Q: The target is a UbiC transcription regulator-associated domain-containing protein from Heyndrickxia, or possibly one domain of it.

Target: MGEEAYIVRQIGEFSFIADLDFAKEHSVKYEILRKNVQECNRYISKILEIPLASKIFYLERVRYVEEQPRAIEKIYIDYKKVPGIEEMDFNHEPLFLILKREFGLEILQTDEEILIVNANEKEKQLLNLPDDAEVLMLKETILIQNHEPLQYTEIISDPDFYRFKSEMNLR

Starting minibinder: MKLLSDETYPLKHGTARVRVEEDDDGVRHYKVRRRLSEPGIPDLGGVEIVVDPERVRITEVFR

A model of the two together, with the target as the first chain:
Amino acid sequence: MGEEAYIVRQIGEFSFIADLDFAKEHSVKYEILRKNVQECNRYISKILEIPLASKIFYLERVRYVEEQPRAIEKIYIDYKKVPGIEEMDFNHEPLFLILKREFGLEILQTDEEILIVNANEKEKQLLNLPDDAEVLMLKETILIQNHEPLQYTEIISDPDFYRFKSEMNLR
Amino acid sequence: MKLLSDETYPLKHGTARVRVEEDDDGVRHYKVRRRLSEPGIPDLGGVEIVVDPERVRITEVFR
Repeated sequence: MGEEAYIVRQIGEFSFIADLDFAKEHSVKYEILRKNVQECNRYISKILEIPLASKIFYLERVRYVEEQPRAIEKIYIDYKKVPGIEEMDFNHEPLFLILKREFGLEILQTDEEILIVNANEKEKQLLNLPDDAEVLMLKETILIQNHEPLQYTEIISDPDFYRFKSEMNLR
Repeated sequence: MKLLSDETYPLKHGTARVRVEEDDDGVRHYKVRRRLSEPGIPDLGGVEIVVDPERVRITEVFR
């Protein structure tokens, strides 16, 4: 068994969890682009199964690994489940730990969708990518107790830095 | 969407379902659902999702 299929962010299959283990092994920091409570649109309403225009906590940030911009993260959380979360410090604690400790929320299921697409202009600018760049797109929905959706996350990353590896452990 | 593969794998504390679908533009979507046996925070050091061994690249999506 010499070859292993990984996403490099596979230390934790969730965007929150990957931040914790990844930070232990590498210099990771964030540039916060937006952090606010806002009303959800139709797309987010369907994913989180909440009424249109319901309050969500939105966090948009660029992840720097070893001083290079490597990913753009967009995080949408049903605000009714996390009142006051916008006042917390996301740079020094993993988000999943905050969710568990402050709100008693525990993960039951994750749904992830992974694809490679052409980068748009904003992504190329934020990640210092060439005009013809391709990016890894990860879309993730996190469900908690009773299969209730809690969080939707989109991560855009450089596929040459992050690899999606699949290991078929012949289990 | 065209379904290319749909397999479910046991994990230590749950299951992982991996679906591979292809959209109208020929882009492959790797959809992974991981469900825990009970609510919690996944073991960060012991969790491994087994996914299709094909590497995901745009050049691999077009035939």

A: Every structure and binding outcome here is computed, not measured.

Q: Is the binder mutant E38F, P39I, I41W predicted to bind more strongly or more weakly?

A: More weakly. These loop mutations add hydrophobic surface, but neither design docks reliably, so contacts cannot explain the loss. The start remains the reference, the design each mutant is built on and compared with.

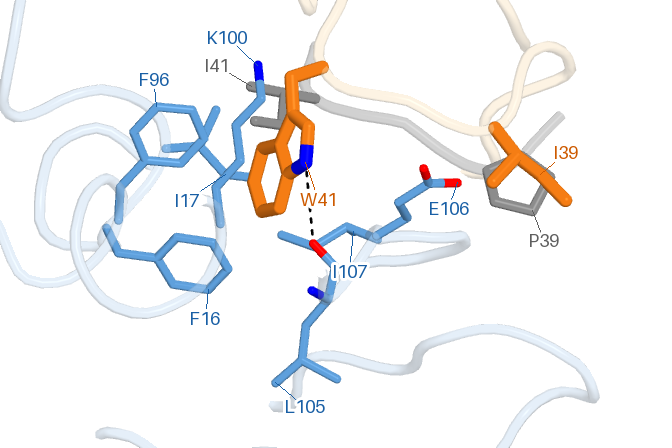
Binder mutations I41W and P39I near target Phe16, Ile17 and Ile107, with old side chains gray, new ones orange and target residues blue. Only one of the repeated predictions is pictured each time, with dashes for its possible hydrogen bonds; the text goes by what most predictions agree on, which may be fewer bonds.

Q: How do Y30E, K31Y and E48D alter the predicted interaction?

A: They diminish it. An aromatic ring moves one place along strand 3 and an acid shortens in strand 4, with the pose still uncertain.

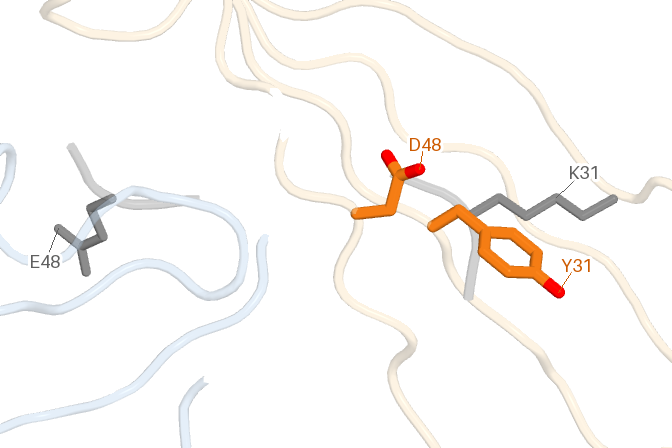
E48D and K31Y, with the old binder overlaid on the new pose.

Q: Are L36I, E48K and D52A predicted to be favourable?

A: No, unfavourable. Strand 3 gains a beta-branched residue and strand 4 loses two acids, but no dependable contacts show why that hurts.

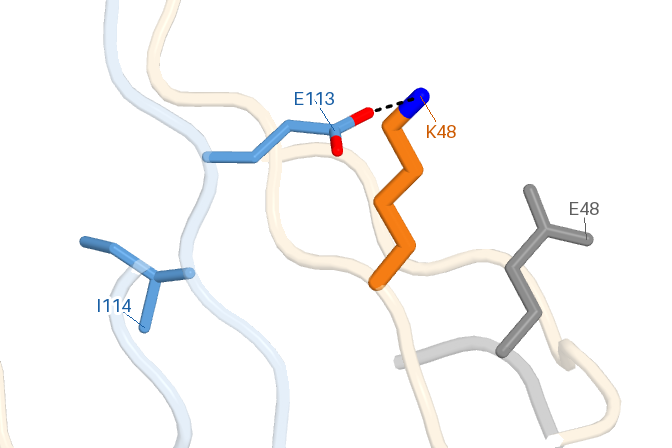
E48K near target Glu113 and Ile114, with the old binder overlaid.

Q: True or false: Y9K, G40L, L44I and the reference are predicted to bind about equally.

A: True. Lysine in strand 1 and two aliphatic loop replacements leave the docking unresolved. The reference stays.

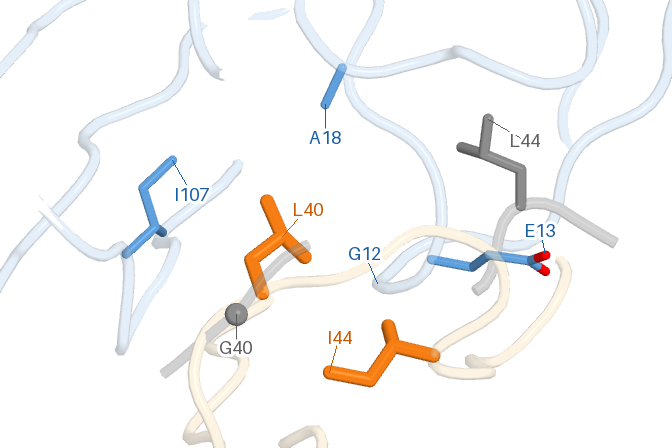
G40L and L44I near target Glu13, Ala18 and Ile107, with the old binder overlaid.

Q: Is predicted binding stronger or weaker with V32E and I41Y?

A: Neither; about equal. Strand 3 gains a charge and the loop a ring, without settling the binder anywhere. Neither is kept.

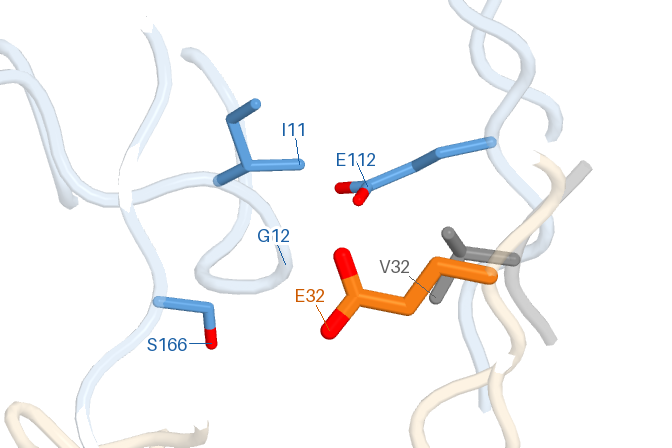
V32E near target Ile11, Glu112 and Ser166.

Q: What do K31Y, R35V and V50L do to the modelled interaction?

A: They leave it essentially unaltered. Removing two positive charges from strand 3 and enlarging a strand 4 side chain yields no trustworthy pose, and the reference stands.

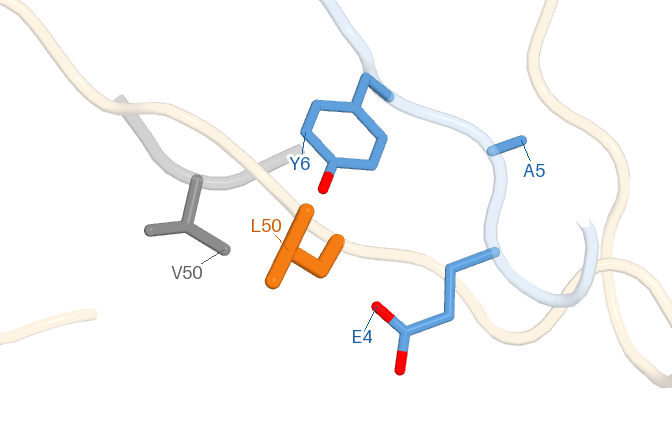
V50L near target Glu4, Ala5 and Tyr6, with the old binder overlaid.

Q: Do the predictions favour L36N, P39F and P42R?

A: No. Strand 3 loses a hydrophobic residue and the loop two prolines. That could loosen the loop, but the placement is too uncertain to tell.

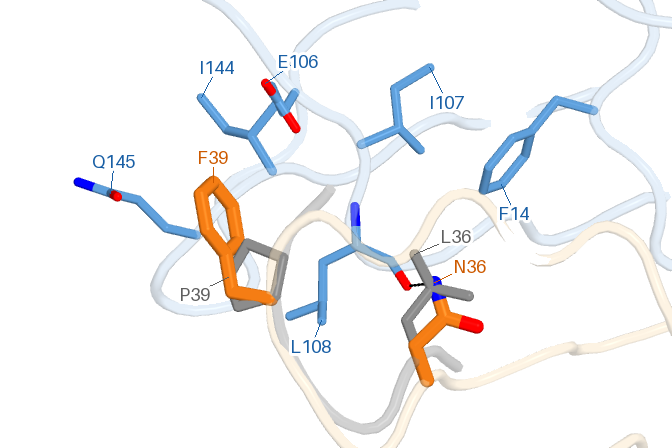
P39F and L36N near target Phe14, Leu108 and Gln145.

Q: The claim is that K31T, R34M, G40P matches the reference in predicted binding. True?

A: False; it binds worse in the model. Strand 3 sheds positive charge and proline restricts the loop, but no reliable contacts identify a cause.

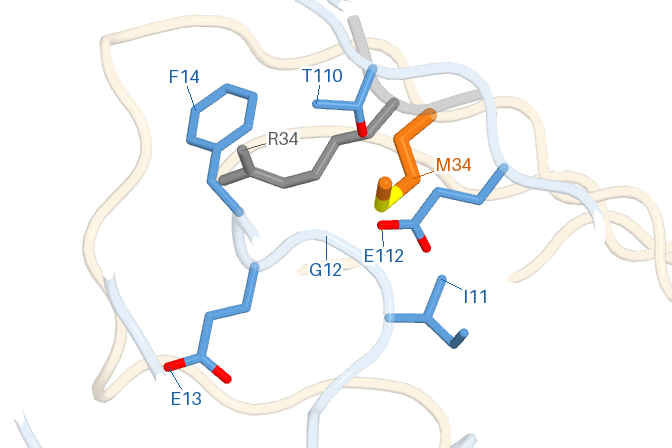
R34M near target Ile11, Thr110 and Glu112.

Q: Is E38R, G40N, I58H expected to bind more strongly or more weakly?

A: About equally. A charge reversal and an asparagine in the loop, plus histidine in strand 5, leave the pose undefined. The start is still the reference.

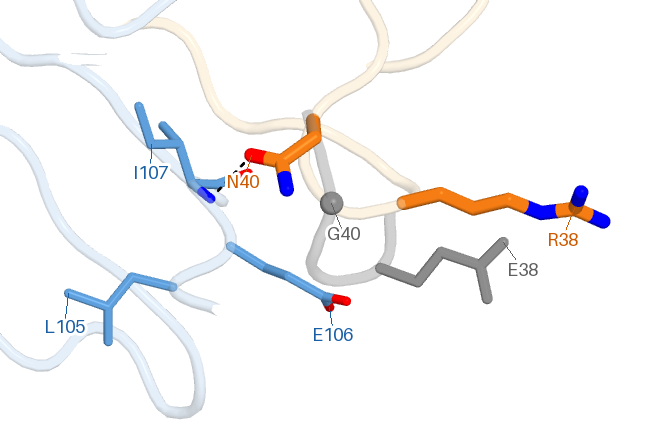
G40N and E38R near target Leu105, Glu106 and Ile107.

Q: How do R35Q and P42E change the predicted interaction?

A: They enhance it, and a credible pose appears. Binder Gln35, in strand 3, packs against target Gln109 and hydrogen-bonds to His147. In the loop, binder Glu42 forms a salt bridge with target Lys100. A neutral amide and an acid plausibly suit these partners, though their effects cannot be separated. This becomes the reference.

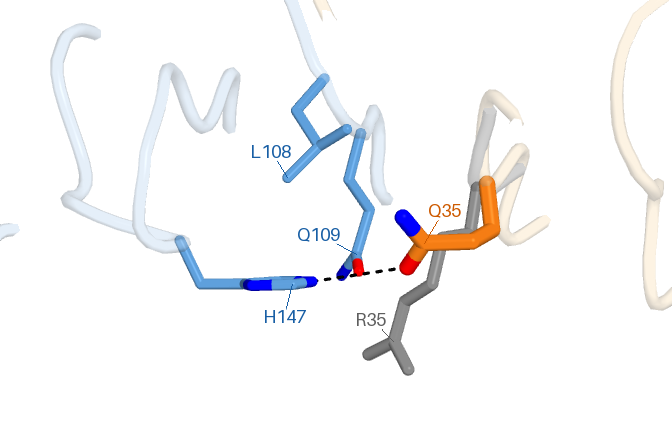
R35Q near target Leu108, Gln109 and His147.

Q: Are V20I, R33N and P39M favourable for predicted binding?

A: No, and the pose becomes unreliable. In the reference, binder Val20 rests on target Met168, binder Arg33 pairs with target Asp111, and binder Pro39 lies against target Leu108 and Gln145. Asparagine cannot keep that salt bridge, which may contribute.

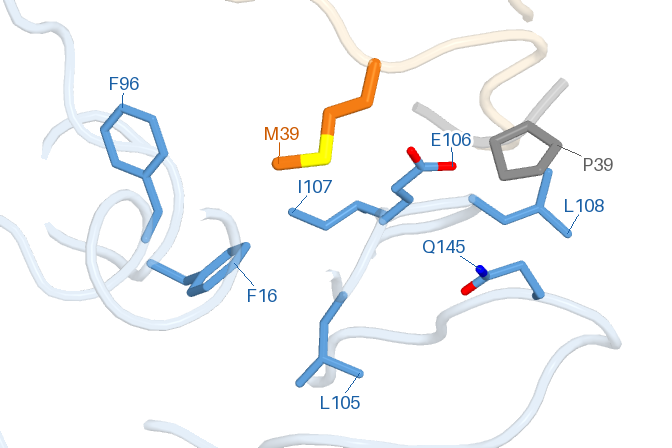
P39M near target Ile107, Leu108 and Gln145, overlaid on the earlier pose.

Q: True or false: E38L, L44K, V47K is predicted to bind about as well as the reference.

A: False; far worse, with no stable placement. In the reference, binder Glu38 grazes target Ile107 and Leu108, binder Leu44 packs against target Ile17, and binder Val47 brushes target Lys165. Lysine at 47 might be repelled there, but it is not tested alone.

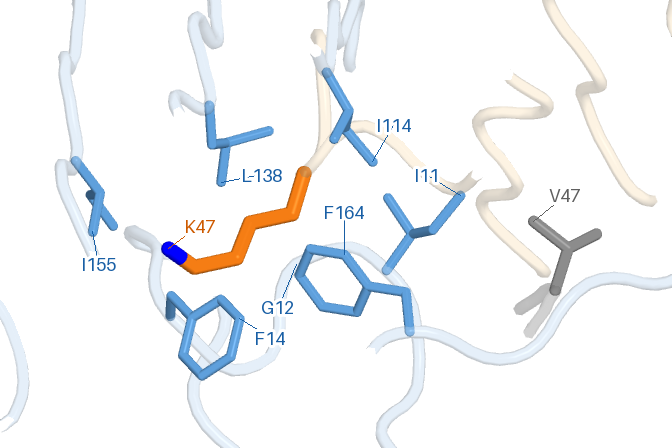
V47K near target Ile11, Ile114 and Phe164, overlaid on the earlier pose.

Q: Do E38D, V51I and E54S make predicted binding stronger or weaker?

A: Much weaker, and the docking turns uncertain. The reference's Glu38 hardly meets the target and its Glu54 has no lasting contact, while its Val51 packs against target Ile116. Isoleucine might crowd that spot, but the contacts do not account for so large a loss.

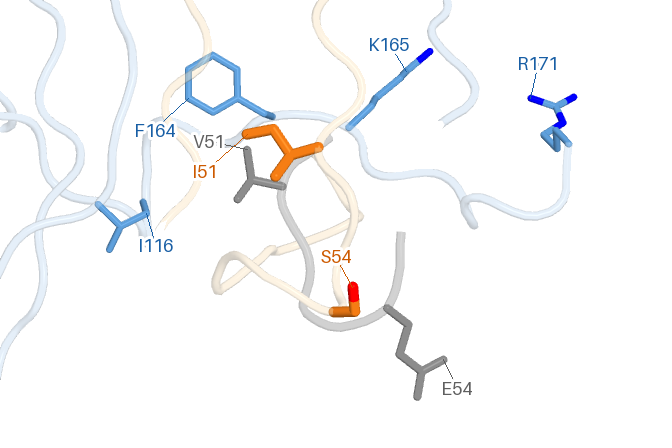
V51I and E54S near target Ile116, Phe164 and Lys165.

Q: How do P39F, E48D and V50R affect the computed interaction?

A: They diminish it, leaving no dependable pose. Besides replacing binder Pro39, they disturb strand 4, where Glu48 lies against target Lys165 and Val50 packs on target Tyr6 and pairs backbones with Ser166. A long, charged arginine may fit poorly there.

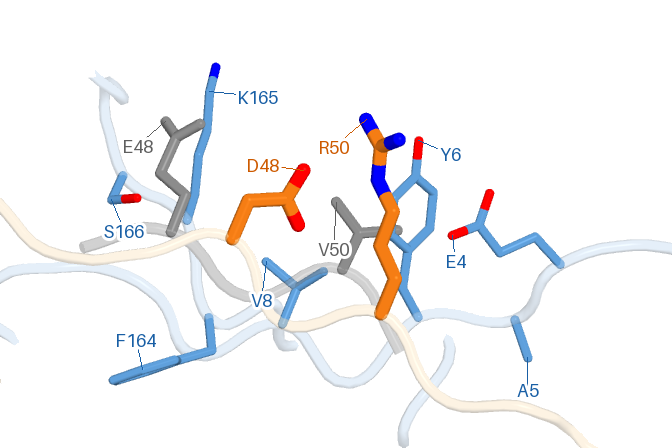
E48D and V50R near target Tyr6, Lys165 and Ser166.

Q: Are R34I, L44D and D52T predicted to help?

A: Yes, and the pose shifts. At binder position 34, isoleucine gives up arginine's salt bridge to target Glu112 and a hydrogen bond to Thr110, but keeps the backbone bond to Thr110 and packs against Ile11. Binder position 44 leaves target Ile17 and only skims Met168 and Leu170. Binder position 52 goes from grazing target Tyr6 to packing against Arg163. The new packing may outweigh the lost salt bridge. All three join the reference.

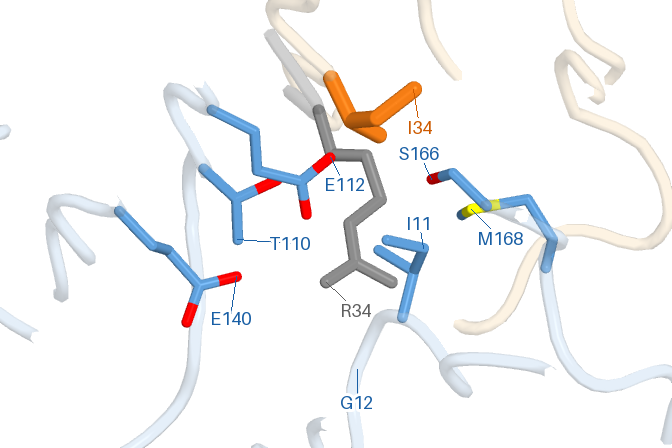
R34I near target Ile11, Thr110 and Glu112.

Q: The claim is that K31R and G46S leave predicted binding about the same. True?

A: False; it is worse. Binder Arg31 adds a salt bridge to target Glu113, which lysine only packed against. Binder Ser46 forms a backbone hydrogen bond with target Met168, which glycine merely brushed. These apparent gains do not explain the result, and both mutations are dropped.

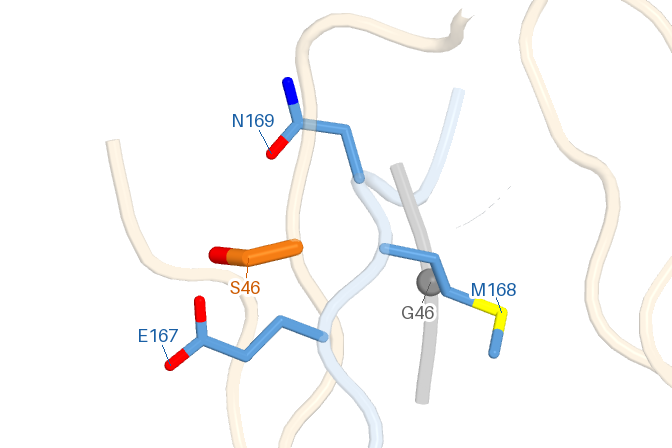
G46S near target Glu167, Met168 and Asn169, with the old binder overlaid.

Q: Is Y30L, K31M, R33K a stronger or weaker binder in the model?

A: Far weaker, with no convincing pose. In the reference, strand 3 runs along the target: Tyr30 packs and pairs backbones with target Ile114, Lys31 lies against target Glu113, and Arg33 bridges to target Asp111. Losing a ring, a charge and arginine's broad bonding group together may unseat it.

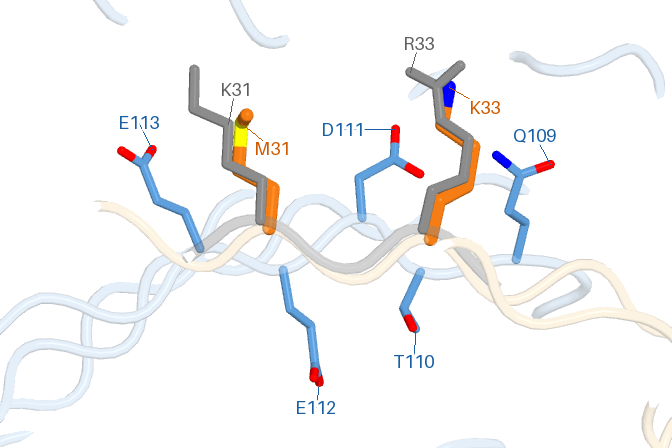
R33K and K31M near target Gln109, Asp111 and Glu113.

Q: What do Q35R, P39D and G40T do to the predicted interaction?

A: They diminish it greatly, and the pose is no longer reliable. The reference's Gln35 now touches target Leu108, Gln109 and His147 only lightly, but its Pro39 packs against target Leu108 and Gln145, and its Gly40 makes a backbone hydrogen bond with target Ile107. Replacing proline and glycine may distort that loop, though the restored arginine could also matter.

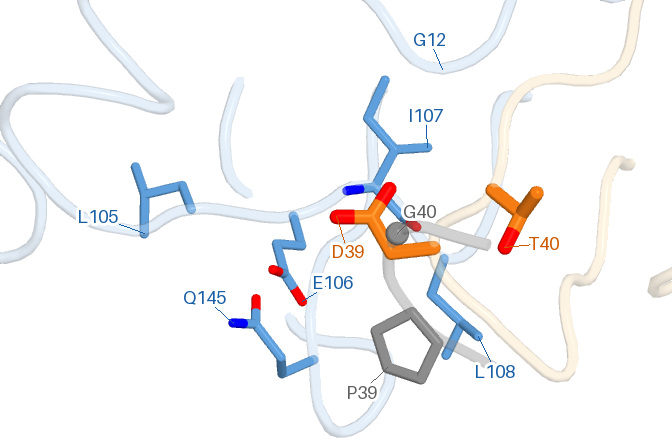
P39D and G40T near target Ile107, Leu108 and Gln145, overlaid on the earlier pose.

Q: Do the predictions favour P10E, L11Y and E60P?

A: Yes, by a large margin, and the pose shifts. Binder Tyr11, in strand 1, packs against target Met168 as leucine did, and aromatic rings generally suit methionine. Binder positions 10 and 60 make no persistent contact before or after, while binder Ile49 gains packing against target Ile114. The gain may come from better seating overall, with no mutation isolated. All three are kept.

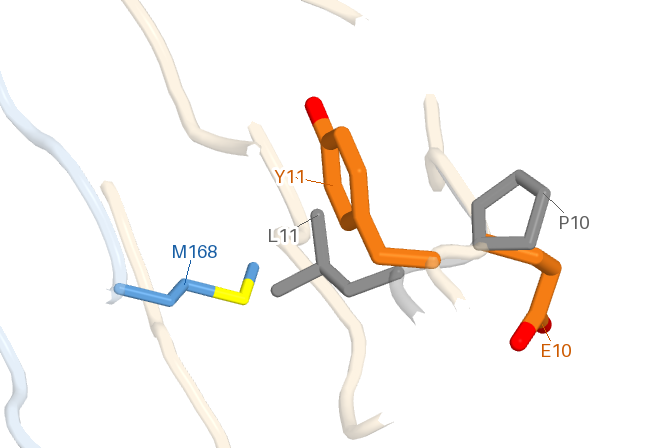
L11Y and P10E, with target Met168.

Q: Which design is best overall?

A: That last mutant. It carries P10E, L11Y, R34I, R35Q, P42E, L44D, D52T and E60P, has a confidently modelled interface, and is predicted to bind far better than the start.

Final binder: MKLLSDETYEYKHGTARVRVEEDDDGVRHYKVRIQLSEPGIEDDGGVEIVVTPERVRITPVFR

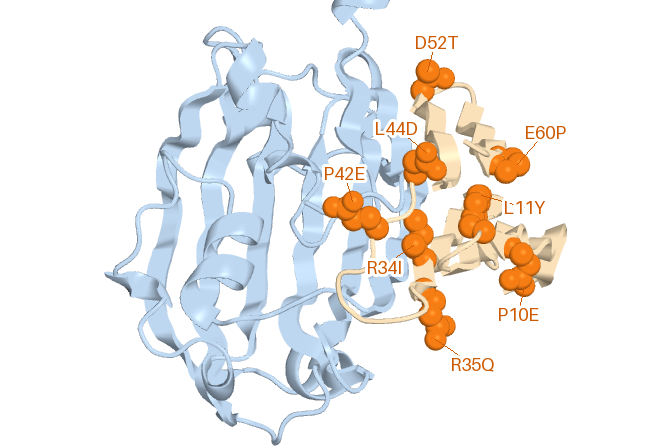
The final complex, with the target pale blue, the binder pale orange and side chains that differ from the start as orange spheres.

Q: What does this target want from a binder?

A: The predictions favour backbone pairing along two stretches. Binder residues 30, 32, 34, 36 and 40 hydrogen-bond along target Ile107 to Ile114, while binder residues 43, 45, 47 and 49 follow target Phe164 to Asn169.

They favour hydrophobic or aromatic side chains around that pairing: binder Tyr30, Ile49 and Val51 on target Ile114, binder Ile34 on target Ile11, binder Leu36 and Pro39 on target Leu108, and binder Tyr11 on target Met168. Complementary charges complete the interface, with binder Arg33, Glu42 and Arg63 meeting target Asp111, Arg171 and Glu167 respectively.

Mutants that replace binder Arg33 or Pro39, or put positive charges at 47 or 50, all fare worse in the predictions. Those changes look best avoided, though each comes bundled with others. Nor does an added salt bridge or hydrogen bond guarantee better predicted binding.